Q: The target is the bacterial small ribosomal subunit protein uS8: MMTDPIADMLTRIRNAHLALHKEVSVPSSKMKEAIAAILKQEGYVDDVTVEDRNINIQLKYFKGKPAIEGLKRMSKPGRRVYVGAHEIPRVQNGLGICILSTSHGVLAGDKAHQMKVGGELLCEIW

The starting binder is an antibody Fv: VH: QVQLVQSGAEVKKPGASVKVSCKAFGYSFADYAIHWVRQAPGQGLEWVGWIDPKNGNTNYAQKFQGRVTMTRDTSISTAYMELSRLRSDDTAVYYCARIPELQYSLGIWGQGTMVTVSS VL: DIQMTQSPSSVSASVGDRVTIACRASESVGAYLNWYQQRPGKAPQLLIYAALLLQSGVPSRFSGSGSGTDFTLTINSLQPEDFATYYCQQSYSDSLTFGGGTKLEIK

A model of the two together, with the target as the first chain:
Amino acid sequence: MMTDPIADMLTRIRNAHLALHKEVSVPSSKMKEAIAAILKQEGYVDDVTVEDRNINIQLKYFKGKPAIEGLKRMSKPGRRVYVGAHEIPRVQNGLGICILSTSHGVLAGDKAHQMKVGGELLCEIW
Amino acid sequence: QVQLVQSGAEVKKPGASVKVSCKAFGYSFADYAIHWVRQAPGQGLEWVGWIDPKNGNTNYAQKFQGRVTMTRDTSISTAYMELSRLRSDDTAVYYCARIPELQYSLGIWGQGTMVTVSS
Amino acid sequence: DIQMTQSPSSVSASVGDRVTIACRASESVGAYLNWYQQRPGKAPQLLIYAALLLQSGVPSRFSGSGSGTDFTLTINSLQPEDFATYYCQQSYSDSLTFGGGTKLEIK
């Protein structure tokens, strides 16, 4: 039984980047698929495929360095973090993103802000 | 089972208003936005807008600003779309829809409500 | 509003054929692109979200590709139930827009 599947996903991505791997595989779930879709949409990873029980993420490097410089888990089981549309953080002064769970689905923070919706602050990526 | 059930067909004269309902079953109504999409006979899909049932906030397509009003009654898990000053080109099937689970897409649809505007 | 242009507007094909449907956005929508199937007299059904990910329960013969402005829906080995109209739809802007549709007819 995994206590924080999102934290596990972020840790697997971080470790694969530190090892300079081309790809990483994580156990699939609807929430993890939604987060991976945003990473692809926002240009942090090269590709995302879902096969049966796994999400396969093609990691992105720019001039030999990981496109993802950092990942931070925000809302955790046992200590959830919720923000209104006006409280959505500017990650790394706008150079990164945050990811929220909202009534419109899982969204990048700037998309949620554009839509004037808040939600649960899942993680930050830069 | 998640389901959206819409009110029955309507026939209206030009200049009148119509109010279509969309009753939600099988989930927490307040947790998911309701979108409205219409389709004229033989034509494609056209987004009308959305309402967030939690707070009543709305967003309407520019074409419908000033003529559409979306409301909800959380006590009966029902969303409403009212279109005023009807014209013959408002004749369409009107659908309500919501996201399937966590993706920003329209995965769960009502059965549609035919609105016919004729003199 | 972001205009979504689909081509072709219709296509005739036989069971077992491979069909490709194109969708072009008037400006970049990133991967904020969904595909829907609509059978006559029925509500639309979601096939593909985030340009490339299959909705639960959608057969693997359906696939999506593309990003930015140019997107493709591919149906491998057509089945009788696939004869329908297909729509792309962008969710990048705060005003959602659909393509004009592609009607897939039996030859």

Where do they meet?

A: Every structure and binding outcome here is computed rather than measured. H: and L: mark the antibody's heavy and light chains, target residues have no prefix, and numbering is sequential along each chain.

The heavy chain gathers around a target loop, with H:Ala33, H:Trp50, H:Ile99 and H:Tyr104 against His104 and H:Asp52 hydrogen-bonded to Ser103. CDR-H3 also pairs its backbone with the strand residue Val106. The light chain meets neighbouring helices, forming hydrogen bonds to Glu33, Gln41 and Lys111.

Q: The first round is H:E101V, in CDR-H3, where the glutamate only grazes Lys30. I only have budget for variants predicted to improve binding. Does it qualify?

A: It doesn't; predicted binding goes down sharply. The variant has no reliable modelled placement, so its contacts cannot explain the loss. Possibly the negative charge suits the nearby lysine, or the glutamate helps shape the loop.

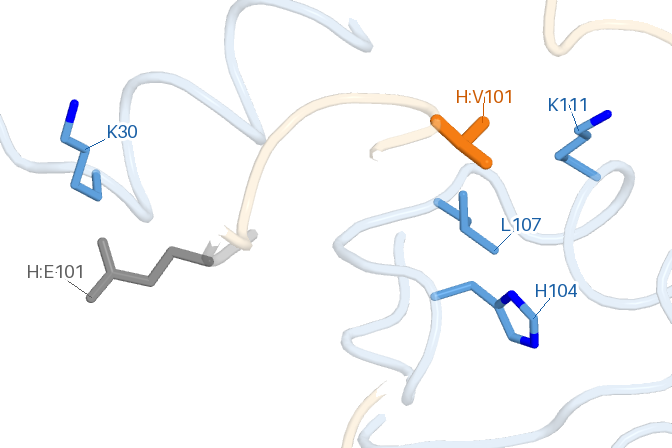
H:E101V laid onto the earlier pose, with the old side chain gray, the new one orange, and target Lys30, His104, Leu107 and Lys111 blue. The close-ups each come from a single predicted structure, whose polar contacts are dashed; the discussion ignores those that don't recur across predictions.

Q: Next door, H:Leu102 rests against Lys30, Met31 and Val106, and shares a backbone hydrogen bond with Val106. Is predicted binding worse or better with H:L102V?

A: Far better, and this becomes the best design so far. Valine keeps the same contacts, while elsewhere L:Asp94 gains packing and a hydrogen bond with Gln114. The shorter, beta-branched side chain may fit more easily and favor the extended backbone that pairs with the target strand.

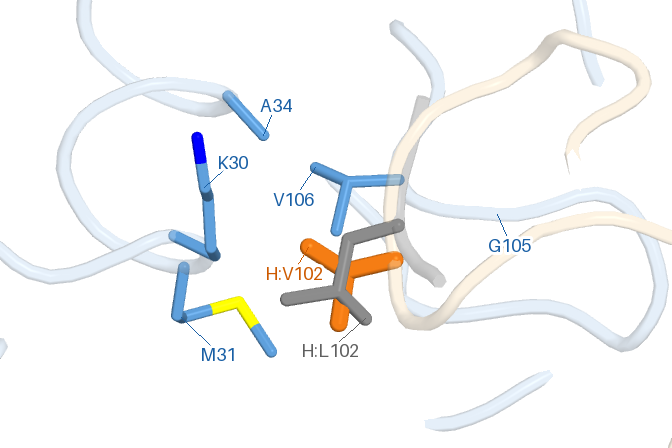
H:L102V beside target Lys30, Met31 and Val106.

Q: In that design, L:Tyr32 of CDR-L1 lies against Gln41. What is the predicted effect of L:Y32W on binding?

A: Negative. Tryptophan hydrogen-bonds to Gln41 and extends its contact to Leu107 and Lys111, so the contacts alone do not explain the drop. The larger ring may be awkward to accommodate. Tyrosine stays.

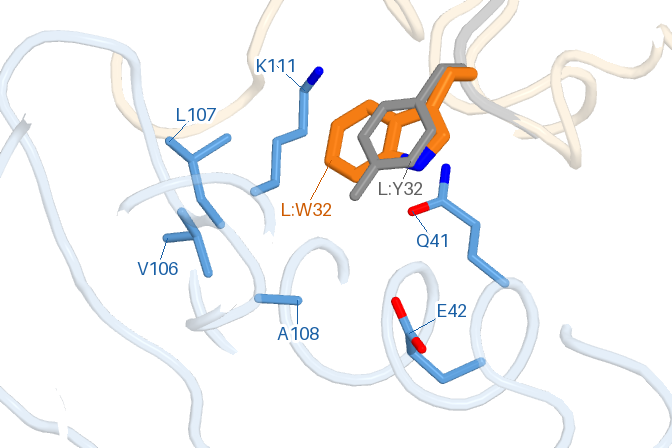
L:Y32W with target Gln41, Leu107 and Lys111.

Q: H:Val102 touches Lys30, Met31 and Val106. Does H:V102S tend to improve or spoil binding?

A: It is predicted to spoil it. Serine retains the backbone bond and the Lys30 contact, but no longer nestles against Met31 and Val106. Taken with the leucine result, this suggests a spot that needs a side chain both nonpolar and compact, and valine remains.

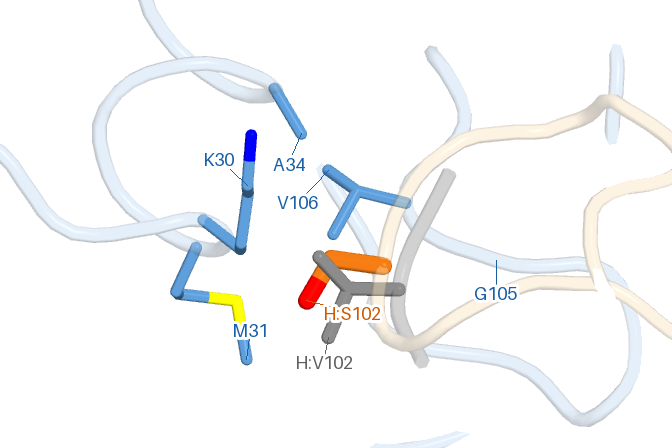
H:V102S near target Lys30, Met31 and Val106.

Q: L:Leu53, in CDR-L2, leans on Glu33. In what direction, if any, would L:L53F move binding?

A: No direction; predicted binding stays about where it is. Phenylalanine meets Ala37, Val48 and Val50 instead, apparently trading one contact surface for another of similar worth. Leucine is kept.

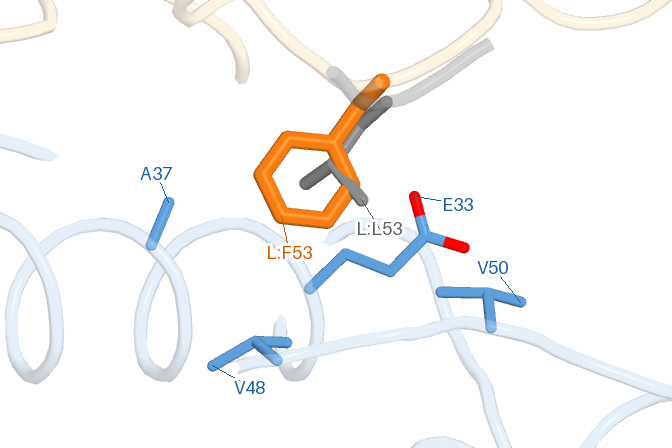
L:L53F among target Glu33, Ala37, Val48 and Val50.

Q: H:Ile99, in CDR-H3, sits against His104. Does H:I99L qualify as an improvement?

A: It doesn't; computed binding goes down. Leucine still touches His104 and also reaches Gly105. Since the two side chains are the same size, the likely difference is shape, with isoleucine's branch near the backbone fitting this loop better.

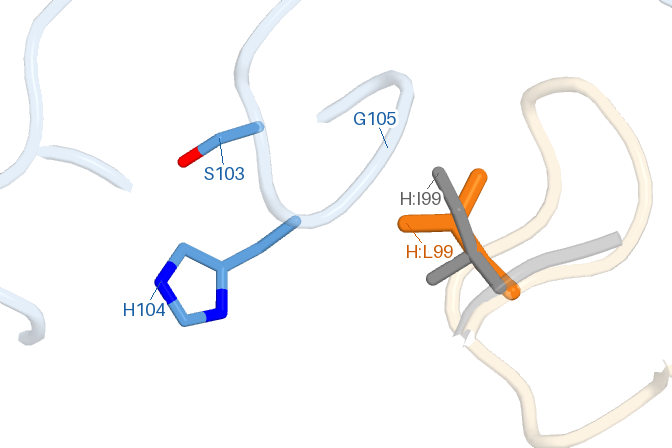
H:I99L beside target Ser103, His104 and Gly105.

Q: H:Ala33, in CDR-H1, contacts His104, and its backbone hydrogen-bonds to that of Ser103. Is binding worse or better with H:A33T?

A: Far worse, in the prediction. Threonine keeps those contacts and adds hydrogen bonds to Ser103 and His104, while L:Ser56 bonds to Lys30 and L:Ser93 to Lys111. These gains do not account for the result. Perhaps there is too little room, or the new bonds fail to repay the cost of taking a hydroxyl out of water.

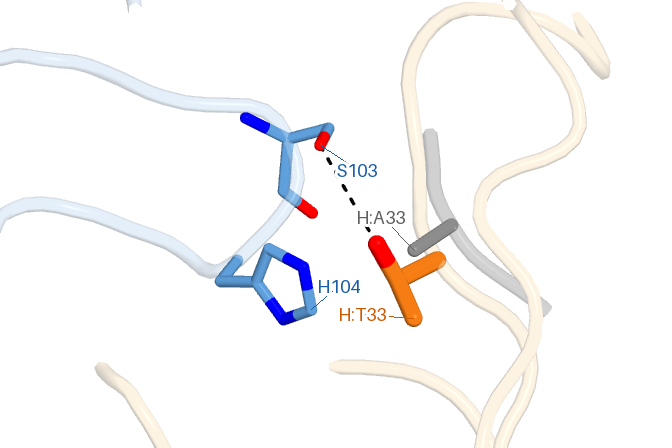
H:A33T with target Ser103 and His104.

Q: L:Ala50, in CDR-L2, just brushes Ala37. What is the expected effect of L:A50I on binding?

A: Negative. Isoleucine makes fuller contact with Ala37, and L:Ser56 gains a hydrogen bond to Lys30, but L:Asp94 loses its hold on Gln114. The added bulk may shift the light chain, at a cost elsewhere in the interface.

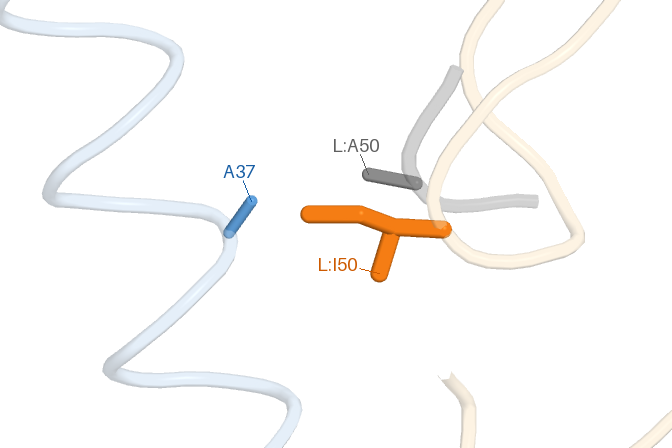
L:A50I next to target Ala37.

Q: H:Gln103, in CDR-H3, has only glancing contact with Lys30 and His104. Would H:Q103D improve or spoil binding?

A: It is predicted to spoil it badly. Aspartate merely skims His104, and L:Asp94 loses its packing against Gln114, although L:Ser56 gains a bond to Lys30. Such small changes hardly explain so large a fall. A charge placed close to H:Glu101 might unsettle the loop.

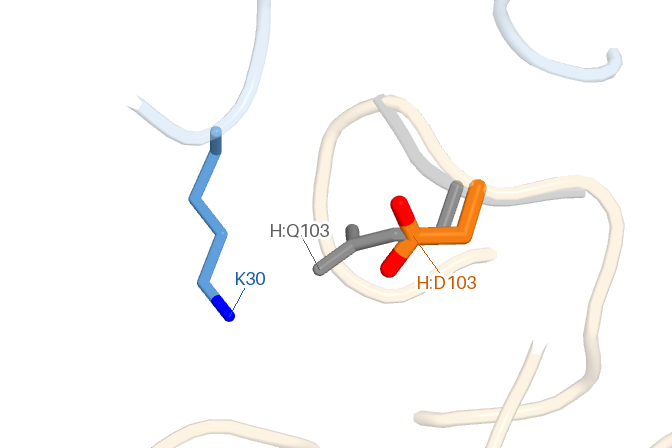
H:Q103D near target Lys30.

Q: L:Asp94, in CDR-L3, lies against Gln114 and hydrogen-bonds to it. Which way, if any, would L:D94E move binding?

A: Neither way; modelled binding stays roughly put. The longer glutamate touches Gln114 without the hydrogen bond, which suggests that this bond contributes little. The replacement is not carried forward.

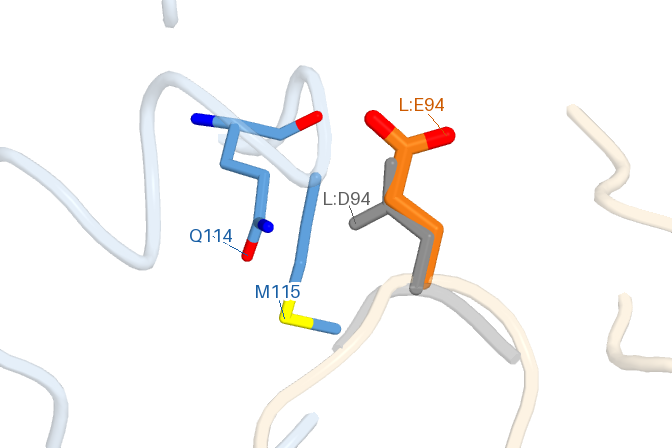
L:D94E beside target Gln114 and Met115.

Q: Back to H:Ala33, with its His104 contact and backbone bond to Ser103. Does H:A33H earn a place in my budget?

A: It doesn't; predicted binding falls steeply. Histidine adds hydrogen bonds to Ser103 and His104, and H:Val102 reaches Ala34, but H:Asp52 loses its bond to Ser103. With threonine and histidine both faring so poorly, smallness probably matters more here than extra polar contacts.

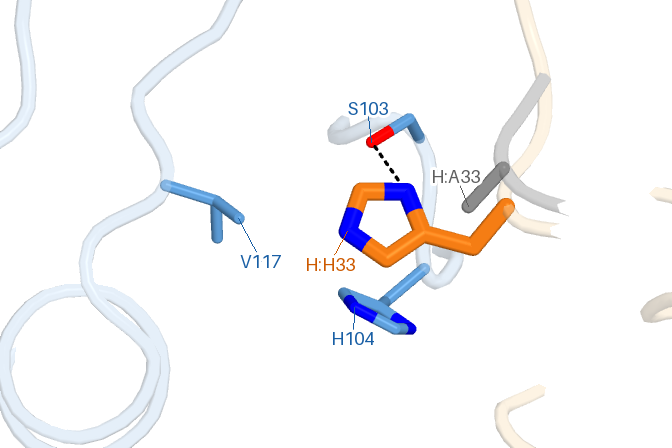
H:A33H with target Ser103, His104 and Val117.

Q: H:Asp52, in CDR-H2, makes that hydrogen bond to Ser103. Is predicted binding worse or better with H:D52Y?

A: Far worse. The antibody's position on the target becomes uncertain, so no new contacts can be trusted. A short carboxylate is a good hydrogen-bond acceptor, and a bulky aromatic ring probably cannot reproduce its geometry.

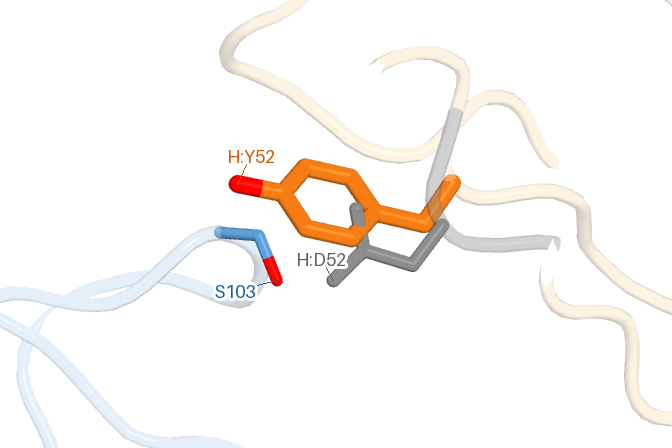
H:D52Y near target Ser103.

Q: On the other chain, L:Leu52 of CDR-L2 scarcely reaches Lys40 and Val48. What is the computed effect of L:L52F on binding?

A: Positive, so it joins H:L102V in the best design so far. Phenylalanine settles against both Lys40 and Val48. Its broad ring probably covers the valine and the lysine's hydrocarbon stem more fully than leucine can.

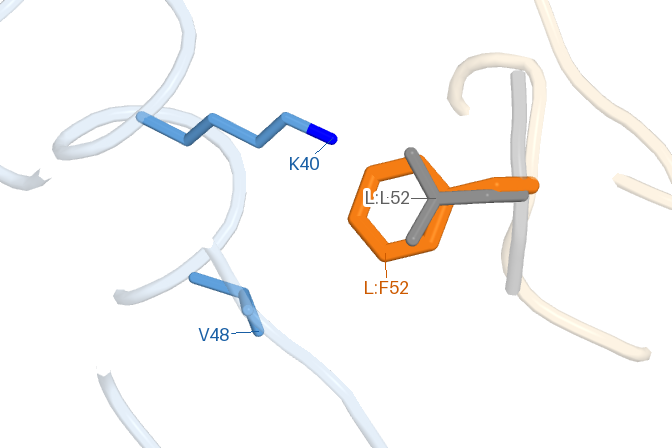
L:L52F with target Lys40 and Val48.

Q: With L:Phe52 in place, H:Asp52 still hydrogen-bonds to Ser103. Does H:D52Y improve or spoil binding in this background?

A: It spoils predicted binding severely. This time the contacts can be read: tyrosine lies against Ser103 without the hydrogen bond, and L:Ala31 gains contact with Gln41. The same result in both backgrounds suggests that packing is no substitute for aspartate's short polar link.

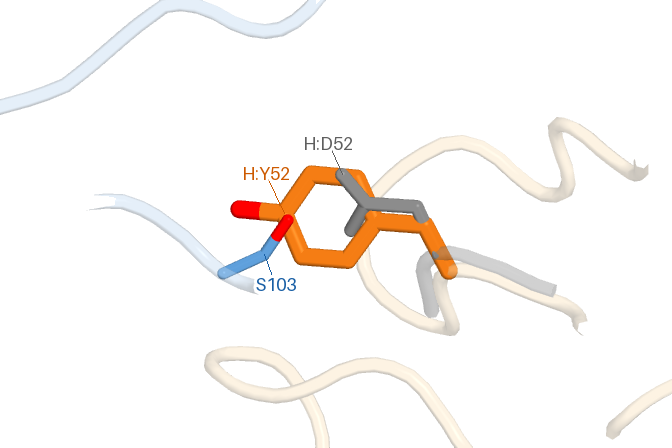
H:D52Y beside target Ser103.

Q: In the best design so far, L:Ala31 of CDR-L1 touches Gln41 only lightly. In what direction, if any, would L:A31L move predicted binding?

A: Upward, and the replacement is kept. Leucine lies along Lys40 and Gln41, and a hydrogen bond involving the backbone forms with Gln41. The longer side chain seems to fill space beside the helix that L:Phe52 also touches.

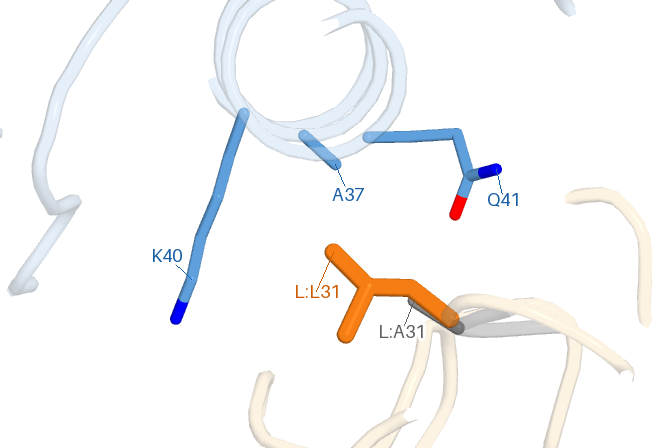
L:A31L with target Ala37, Lys40 and Gln41.

Q: L:Asp94 still hydrogen-bonds to Gln114. Does L:D94L qualify as an improvement?

A: It doesn't; predicted binding is essentially flat. Leucine exchanges the hydrogen bond for contact with Gln114 and Met115. As glutamate also makes little difference, the position appears tolerant, and aspartate stays.

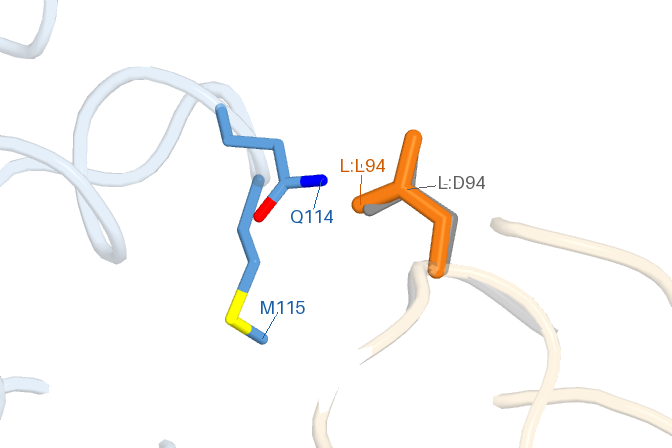
L:D94L near target Gln114 and Met115.

Q: Which design comes out best overall?

A: The one carrying H:L102V, L:L52F and L:A31L. It is predicted to bind far better than the start, and its interface is modelled with confidence.

Its sequence is: VH: QVQLVQSGAEVKKPGASVKVSCKAFGYSFADYAIHWVRQAPGQGLEWVGWIDPKNGNTNYAQKFQGRVTMTRDTSISTAYMELSRLRSDDTAVYYCARIPEVQYSLGIWGQGTMVTVSS VL: DIQMTQSPSSVSASVGDRVTIACRASESVGLYLNWYQQRPGKAPQLLIYAAFLLQSGVPSRFSGSGSGTDFTLTINSLQPEDFATYYCQQSYSDSLTFGGGTKLEIK

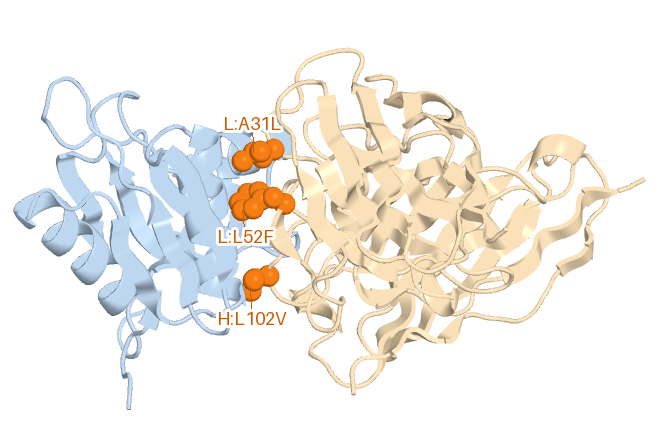
The whole final complex, with the target pale blue, the binder pale orange and the side chains that differ from the start as orange spheres.

Q: So what does this target want from a binder?

A: The predictions favor a close fit around Ser103 and His104: a small alanine at H:33, a hydrogen-bonding aspartate at H:52, and isoleucine over leucine at H:99. H:Trp50 and H:Tyr104 add aromatic contacts, though no round tests them. At H:102, compact nonpolar valine best suits the patch formed by Lys30, Met31 and Val106. H:Glu101 and H:Gln103 look worth keeping despite their faint contacts.

On the light chain, the predictions favor larger hydrophobic side chains facing Lys40, Gln41 and Val48, namely phenylalanine at L:52 and leucine at L:31. L:53 and L:94 tolerate the replacements tried without benefiting.

They argue against extra bulk at H:33, H:52, L:32 and L:50, against valine at H:101, serine at H:102 and aspartate at H:103, and against judging a replacement by the hydrogen bonds it adds. Around the His104 loop especially, fit appears to matter more than added contacts.